Scientist: The target is shikimate kinase from Croceimicrobium: MKISLLGYMGSGKSSLAKLLAAHLELPLLDLDHLIEEECGQSVSELIFNRGELFFRQKEREILLDILQKPDFVLALGGGTPCYYDNMDQVNRSSISIYLERSIQDLYDVLAKDRRERPLIAHLADQDLKEFIAKHLFERREFYEKAIFKISQKQKDEEERLHSILNYLK

The starting nanobody is: QVQLQESGGGLVQAGGSLRLSCAASGSTFGIVAMGWYRQAPGKEREFVAAISISGRTSYADSVKGRFTISRDNAKNTVYLQMNSLKPEDTAVYYCAVLGFGDEGYQYWGQGTQVTVSS

A model of the two together, with the target as the first chain:
């Protein structure tokens, strides 16, 4: 059984992938973490030092290797679905699930992590919300290619887990 | 390879002016904000100024009225006009960019030294 979770940053992909992998007794894989392990640098360092084109090519290479494995729960990067034919490859090889969140819920998650994003503390809340709204709008067409979607109306993580398990039956 | 490069630092007398610039090149998709931080020897890095993609600005209290941040969106470049400089402004000044490509990351430049002599 091969399952891929996708969504905007702050949608709970990694947390929900962990719960799902534990429940199904499947290997848990995180694409960004695997890229970092292979390259010896964080995603931000890779993008900064080698550029986004290099990162996206490396991302695709590692994604295709993962999709050949027999069993997994895979958390994709927030941008992974938006590049190349990645969503087509994901959908051919796995059951994809889009974790939809409201702009407000995404803002609340992203605004809390000021340790890694200290500039957020000095922005008007409206600037970040408007950016998230525009950025998510541009990405939605790719996320909506997922086989299943967990609606933003289901806010509780356990409820979302049970909805996924029902889809997999 | 560094994709954020500060310039315009140097030595200046108290009361003088400097203009810092920072060009963001390469992987600049989804820039939300740009800004400046500074770090004096033996001190923690501190916020100086920020400007959002919409043009809204924010300043540390210690620099309000003396420093002006601006940006050129077409060039992905941020500027810091520093007027009425004081010895306590002496620090390494770091460009910062908040970009939302894949995950929201804040990128840092290498820093440029500003030294204000009395």
């Amino acid at each position: 059984m091969k399952i891929s979770l996708l969504g905007y940053m702050g949608s709970g992909k990694s947390s929900l992938a962990k719960l799902l992998a534990a429940h199904l007794e499947l290997p848990l894989l995180d694409l960004d973490h695997l890229i970092e392990e292979e390259c010896g640098q964080s995603v931000s360092e890779l993008i900064f030092n080698r550029g986004e084109l290099f990162f996206r090519q490396k991302e695709r290479e590692i994604l295709l290797d993962i999709l050949q494995k027999p069993d997994f729960v895979l958390a994709l990067g927030g941008g992974t679905p938006c590049y190349y034919d990645n969503m087509d490859q994901v959908n051919r090889s796995s059951i994809s699930i889009y974790l939809e969140r409201s702009i407000q819920d995404l803002y609340d998650v992203l605004a809390k992590d000021r340790r890694e994003r200290p500039l957020i503390a000095h922005l008007a809340d409206q600037d970040l919300k408007e950016f998230i709204a525009k950025h998510l709008f541009e990405r939605r067409e790719f996320y909506e290619k997922a086989i299943f979607k967990i609606s933003q109306k289901q806010k509780d993580e356990e409820e979302r887990l049970h909805s996924i398990l029902n889809y997999l039956k | 390879q560094v994709q954020l490069q500060e310039s315009g630092g140097g030595l200046v007398q108290a009361g003088g002016s400097l203009r810092l610039s920072c060009a963001a090149s390469g992987s600049t998709f989804g820039i939300v904000a740009m800004g400046w931080y500074r770090q004096a020897p033996g001190k923690e890095r501190e916020f100086v100024a920020a400007i959002s993609i919409s043009g809204r600005t924010s300043y540390a209290d210690s620099v309000k009225g003396r420093f002006t941040i601006s940006r050129d969106n077409a060039k992905n470049t941020v500027y810091l006009q520093m007027n009425s400089l004081k010895p306590e402004d002496t620090a390494v000044y770091y460009c910062a960019v908040l970009g939302f490509g894949d995950e929201g990351y804040q990128y840092w430049g290498q820093g440029t030294q500003v030294t204000v002599s009395s």

Colleague: Every structure and effect here comes from a computed assessment of the interface, not from measurement.

Scientist: What happens with binder substitutions R56I in CDR2 and A96D in CDR3?

Colleague: Computed binding drops sharply. Binder R56 originally makes a salt bridge with target D127 and a hydrogen bond to Q126, while A96 rests against target L119. The variant has no reliable pose, but losing a charge pair and placing a carboxylate beside leucine could both be costly.

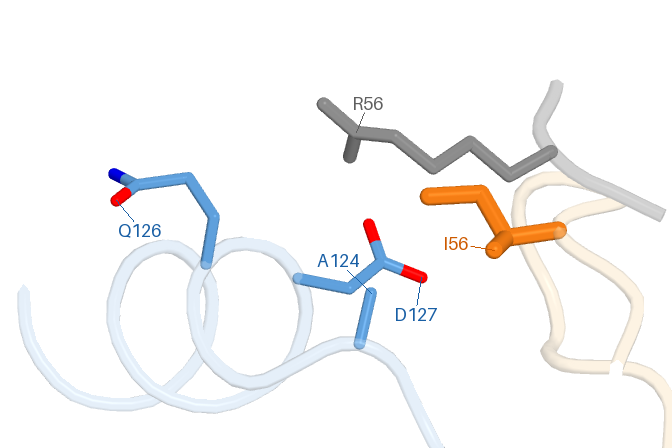
R56I near target A124, Q126 and D127, with the old side chain gray, the new one orange and target residues blue. Each close-up shows one of several predicted models, with close polar atoms joined by dashes; the text follows the consensus of the predictions, so the two can differ.

Scientist: With the starting design still as the template, what about S52R in CDR2 and L98N in CDR3?

Colleague: They are predicted to be very harmful. In the template, S52 hydrogen bonds to target D127, and L98 nestles against target R117, L119 and I120. Polar asparagine may suit that largely greasy patch poorly, though the variant's placement is too uncertain to tell.

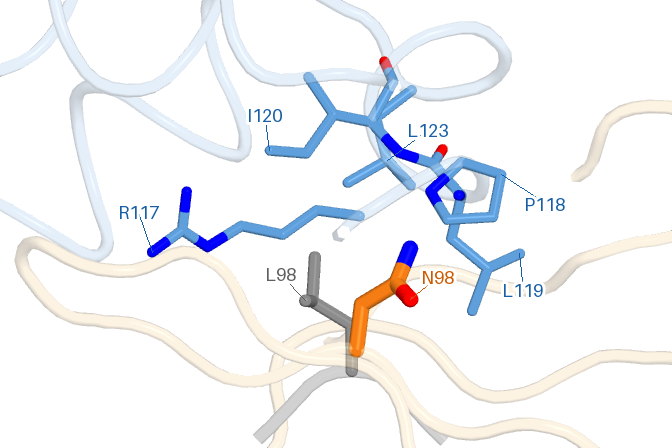
L98N overlaid on the template's pose, near target R117, L119 and I120.

Scientist: How does the trial of S54G in CDR2 and F100M in CDR3 go?

Colleague: It comes out ahead in the prediction and becomes the template. Glycine gives up serine's hydrogen bond to target D127. Methionine keeps phenylalanine's contacts with target M9, L110 and F131, loses L128, and adds a hydrogen bond from its backbone to H135. A flexible hydrophobic chain may fit better here, but either substitution could account for the gain.

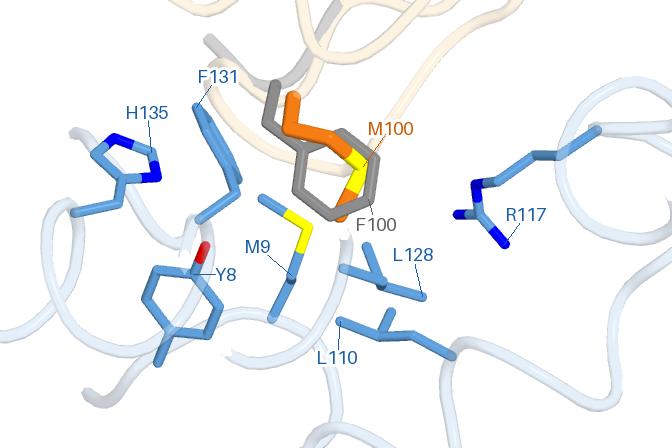
F100M among target M9, L110, L128, F131 and H135.

Scientist: And S27D with V32T, both in CDR1?

Colleague: Computed binding falls a long way. Binder S27 only grazes target E52, and V32 leans on target F131. With no dependable new pose, I can only suggest that aspartate repels the glutamate, or that threonine's hydroxyl weakens a nonpolar contact.

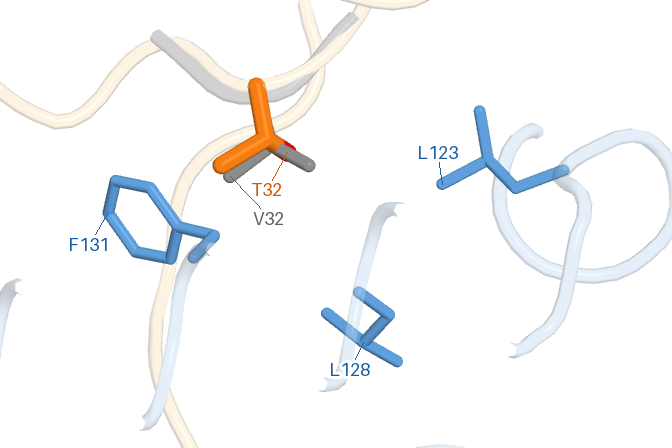
V32T superimposed on the template's pose, beside target L123, L128 and F131.

Scientist: What do V97M and Q106I do in CDR3?

Colleague: They leave the design far behind in the prediction. V97 has little contact with target L119, whereas Q106 lies along target R117, P118 and L119 and hydrogen bonds to the L119 backbone. Branched isoleucine or the longer methionine might fit badly, but the new contacts cannot be established.

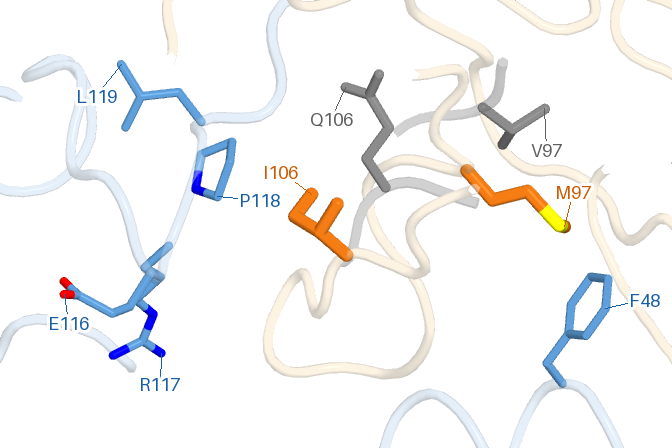
Q106I and V97M with target F48 and E116 through L119.

Scientist: Suppose S52Y is paired with G101Q in CDR3.

Colleague: That is predicted to be very harmful. Tyrosine trades serine's bond to target D127 for packing and hydrogen bonds with H122 and L123. Q101 keeps glycine's backbone bond to target R139, reaches I47 and hydrogen bonds to E52. These richer contacts do not explain the loss.

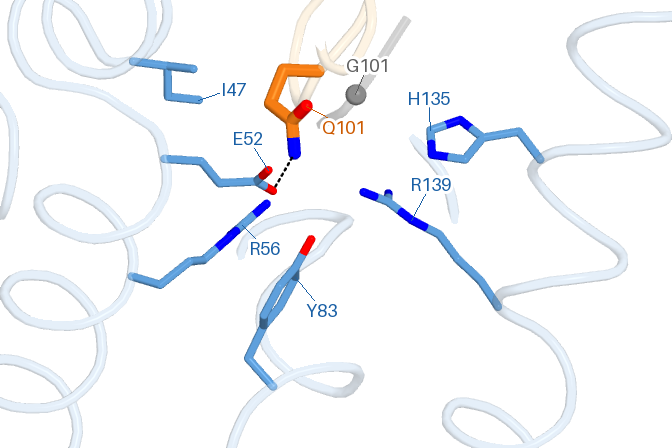
G101Q near target I47, E52 and R139.

Scientist: What about S27Y with S58R in CDR2?

Colleague: Computed binding goes down steeply. S27 sits at the fringe near target E52, and S58 lies by target H122 in the starting design. Both replacements are much larger, so crowding is possible, though the variant cannot be placed with confidence.

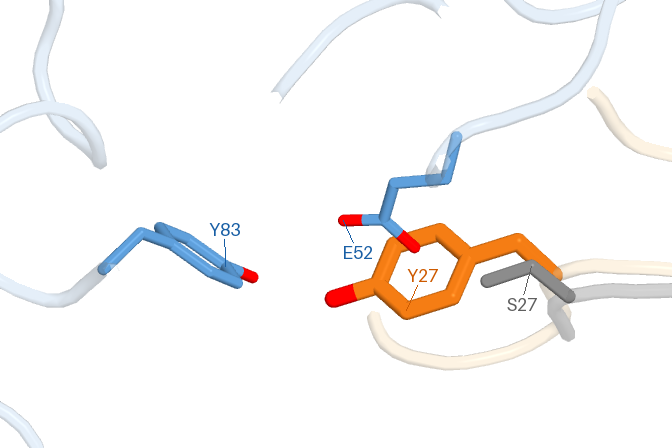
S27Y laid over the template's pose, near target E52 and Y83.

Scientist: How do L98S and E103R fare in CDR3?

Colleague: They come out far behind in the prediction. E103 sits near the like charge of target D32, and arginine instead forms salt bridges with D32 and E36. However, the backbone bonds from binder positions 103 and 104 to target R117 disappear. Serine 98 touches target L119 and I120 but lacks leucine's contact with R117. The looser hold on that loop may outweigh the improved charge pairing.

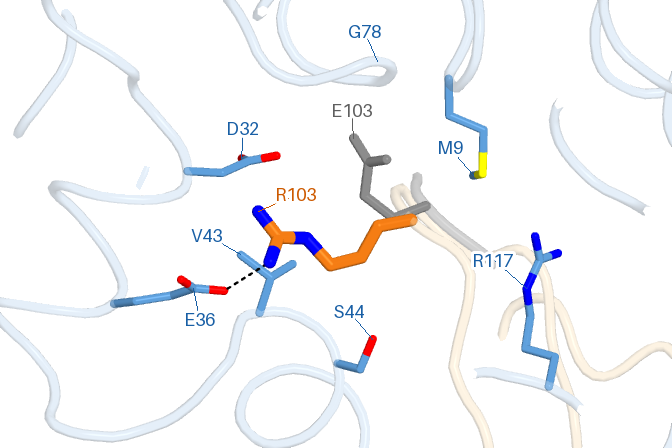
E103R with target D32, E36 and R117.

Scientist: What if two CDR3 glycines change, G101L and G104L?

Colleague: Computed binding goes up, making this the template. Both positions keep their backbone hydrogen bonds, 101 to target R139 and 104 to target R117. L101 now also rests on target I47 and E52, and L104 on target L110, R117 and I120. The leucines plausibly fill space that glycine leaves empty, though their separate contributions are unknown.

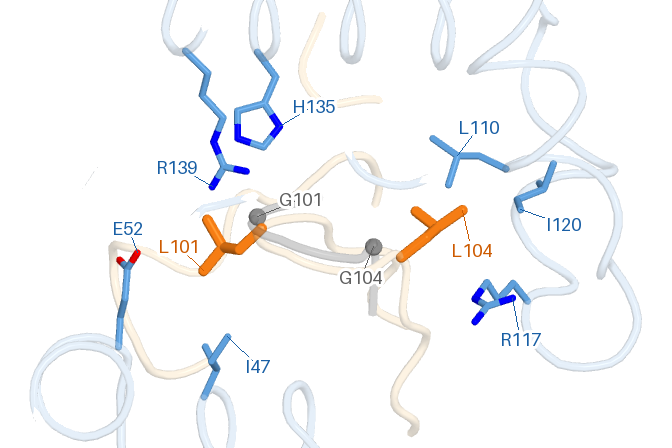
G101L and G104L among target I47, E52, L110, R117, I120 and R139.

Scientist: And I31L in CDR1 with Q106K?

Colleague: The pair is predicted to be very harmful. I31 only brushes target F131, while Q106 lies against target R117 through L119. Lysine would bring a positive charge near that arginine, but without a trustworthy pose, repulsion remains a guess.

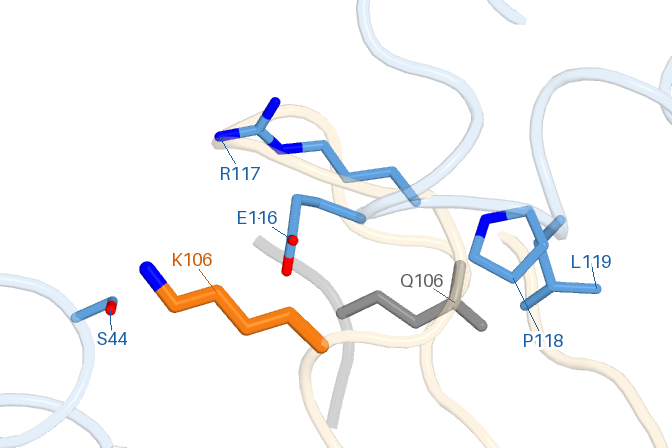
Q106K overlaid on the template's pose, beside target R117, P118 and L119.

Scientist: What comes of S52N with D102P in CDR3?

Colleague: A large fall in computed binding. In the template, S52 bonds to target D127. D102 forms salt bridges with target R56 and R139 and a hydrogen bond to the G79 backbone, despite the nearby acids D32 and E59. Proline removes the charge and restricts the backbone, which could disrupt this arrangement. The new pose is unresolved, and asparagine may contribute too.

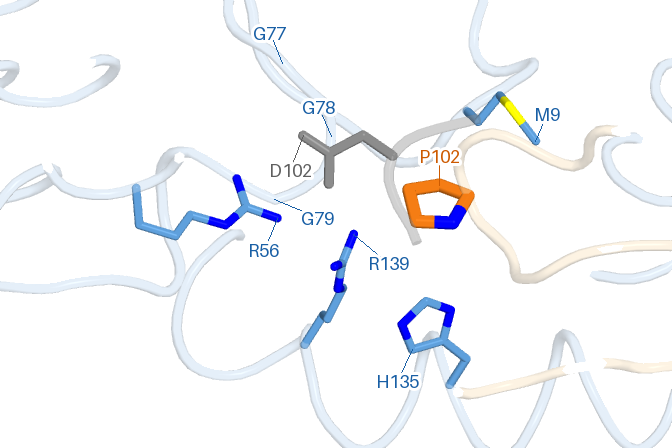
D102P near target R56, G79 and R139.

Scientist: How about G35N in CDR1 with S58A?

Colleague: That trial comes out behind in the prediction. Asparagine presses against target L119, which glycine hardly reaches, but binder Y37 loses its contact with target P118 and its bond to the L119 backbone. Alanine also forfeits serine's hydrogen bond to the target H122 backbone. The added contact apparently fails to repay those losses.

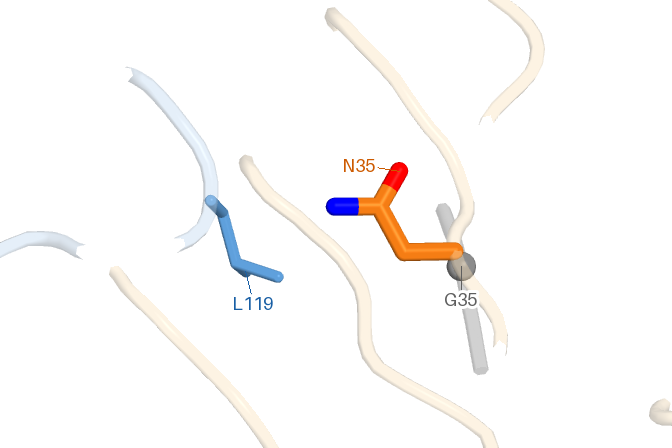
G35N beside target L119.

Scientist: What is the effect of S52H with Q106M?

Colleague: They are predicted to be harmless, with no clear gain, so the template stays. Histidine remains against target D127, and methionine against target R117, P118 and L119, but each loses a hydrogen bond. Those bonds may be dispensable when packing survives, or new contacts elsewhere, such as binder M100 with target I132, may compensate.

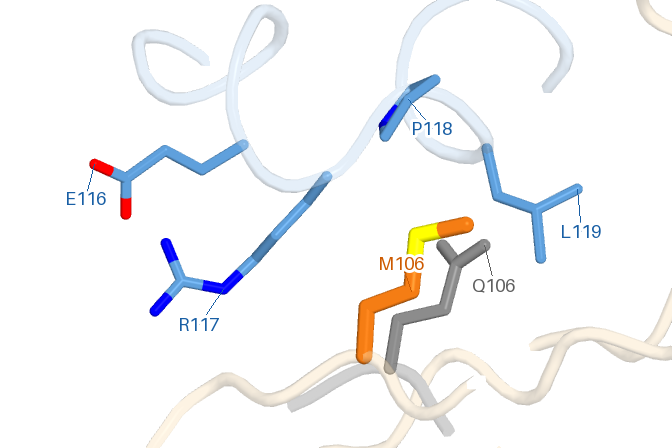
Q106M alongside target E116, R117, P118 and L119.

Scientist: And G35L together with D102Q?

Colleague: Computed binding goes down. Leucine gains contact with target L119, and binder Y37 again loses its hold on target P118 and L119, suggesting that a side chain at 35 displaces it. Glutamine hydrogen bonds to target D32, R56 and E59 and avoids the charge repulsion, but surrenders aspartate's salt bridges. Either loss could matter.

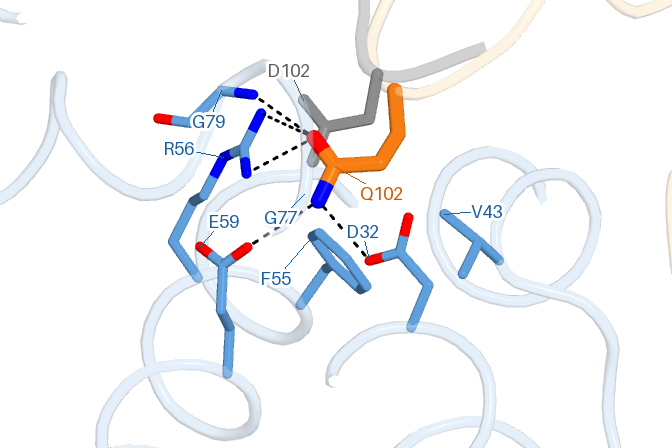
D102Q among target D32, V43, F55, R56 and E59.

Scientist: What about I53L in CDR2 and Y107L in CDR3?

Colleague: They come out about level in the prediction and are not carried forward. Position 53 just skims target F131 either way. Leucine 107 preserves tyrosine's contact with target F48, which binder Y105 now also reaches, so an aromatic ring at 107 seems optional.

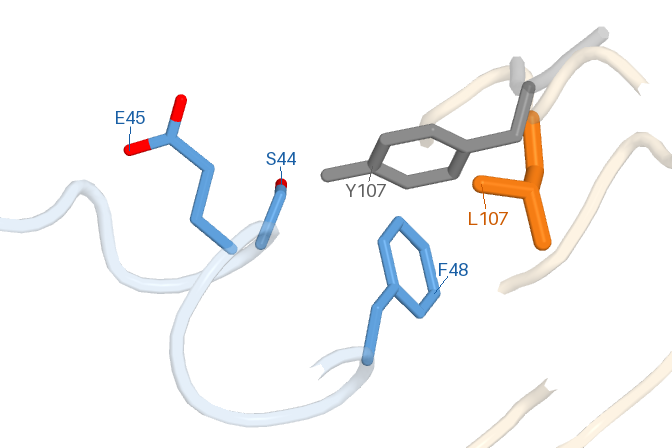
Y107L near target S44, E45 and F48.

Scientist: How do E103D and Y105F in CDR3 compare with the template?

Colleague: They are predicted to be helpful, and both are kept. E103 hydrogen bonds to target S44 in this template, whereas the shorter aspartate merely grazes target M9. Phenylalanine retains tyrosine's contact with S44, and binder M100 gains one with target I132. The loop may settle more comfortably, but the contacts do not clearly explain the gain.

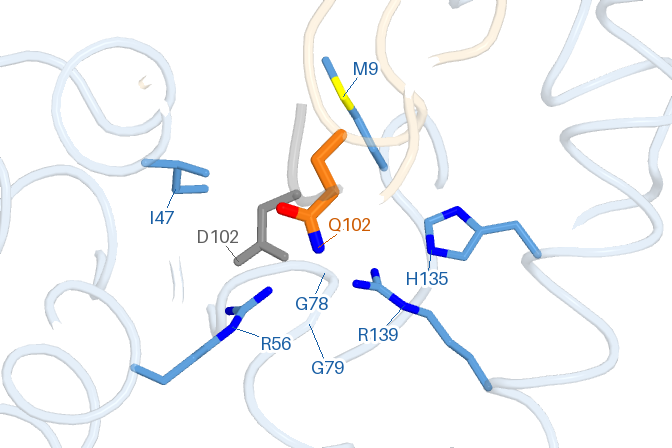
D102Q from the S52Y and D102Q trial, overlaid on the template's pose near target R56, G79 and R139.

Scientist: Before those two are added, how does S52Y with D102Q compare with the template carrying L101 and L104?

Colleague: It comes out far behind in the prediction and is not kept. The substitutions remove the serine that bonds to target D127 and the charge that pairs with target R56 and R139. No reliable pose emerges, and although each also appears in another losing pair, neither is tested alone. It is the E103D and Y105F variant that carries forward.

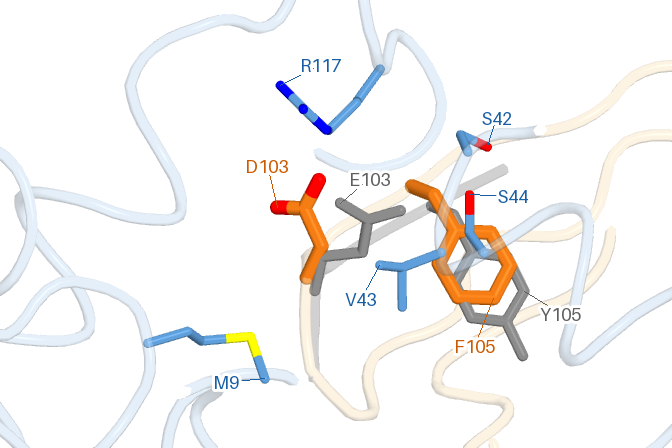
E103D and Y105F near target M9, S44 and R117.

Scientist: Which design is best overall?

Colleague: The one carrying S54G, F100M, G101L, E103D, G104L and Y105F, far ahead of the start in the prediction: QVQLQESGGGLVQAGGSLRLSCAASGSTFGIVAMGWYRQAPGKEREFVAAISIGGRTSYADSVKGRFTISRDNAKNTVYLQMNSLKPEDTAVYYCAVLGMLDDLFQYWGQGTQVTVSS

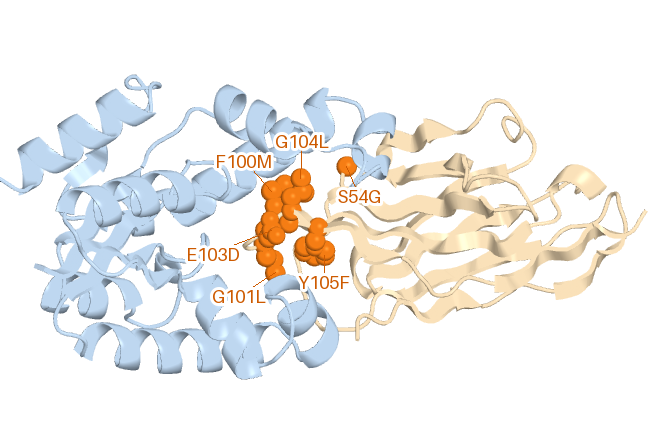
The whole final complex, with the target pale blue, the binder pale orange and side chains that differ from the start as orange spheres.

Scientist: So what does this target want from a binder?

Colleague: The predictions favor hydrophobic CDR3 side chains that add packing while preserving backbone hydrogen bonds. That means L98 against target R117, L119 and I120, M100 against target M9, F131 and I132, L101 against target I47 and E52, and L104 against target L110 and R117. Among them, they favor an aspartate at binder 102 to pair with target R56 and R139.

Around that core, the favored design holds target D127 with binder S52 and R56, target H122 with binder S58, and target F48 with nonpolar framework and CDR1 residues. Binder 106 appears to suit an uncharged, flexible chain such as glutamine or methionine.

The predictions argue against polar replacements at binder 32, 96 and 98, added bulk at 35, and removing the charge at 102. Because the substitutions come in pairs, these preferences are inferences, and extra contacts alone do not guarantee better computed binding.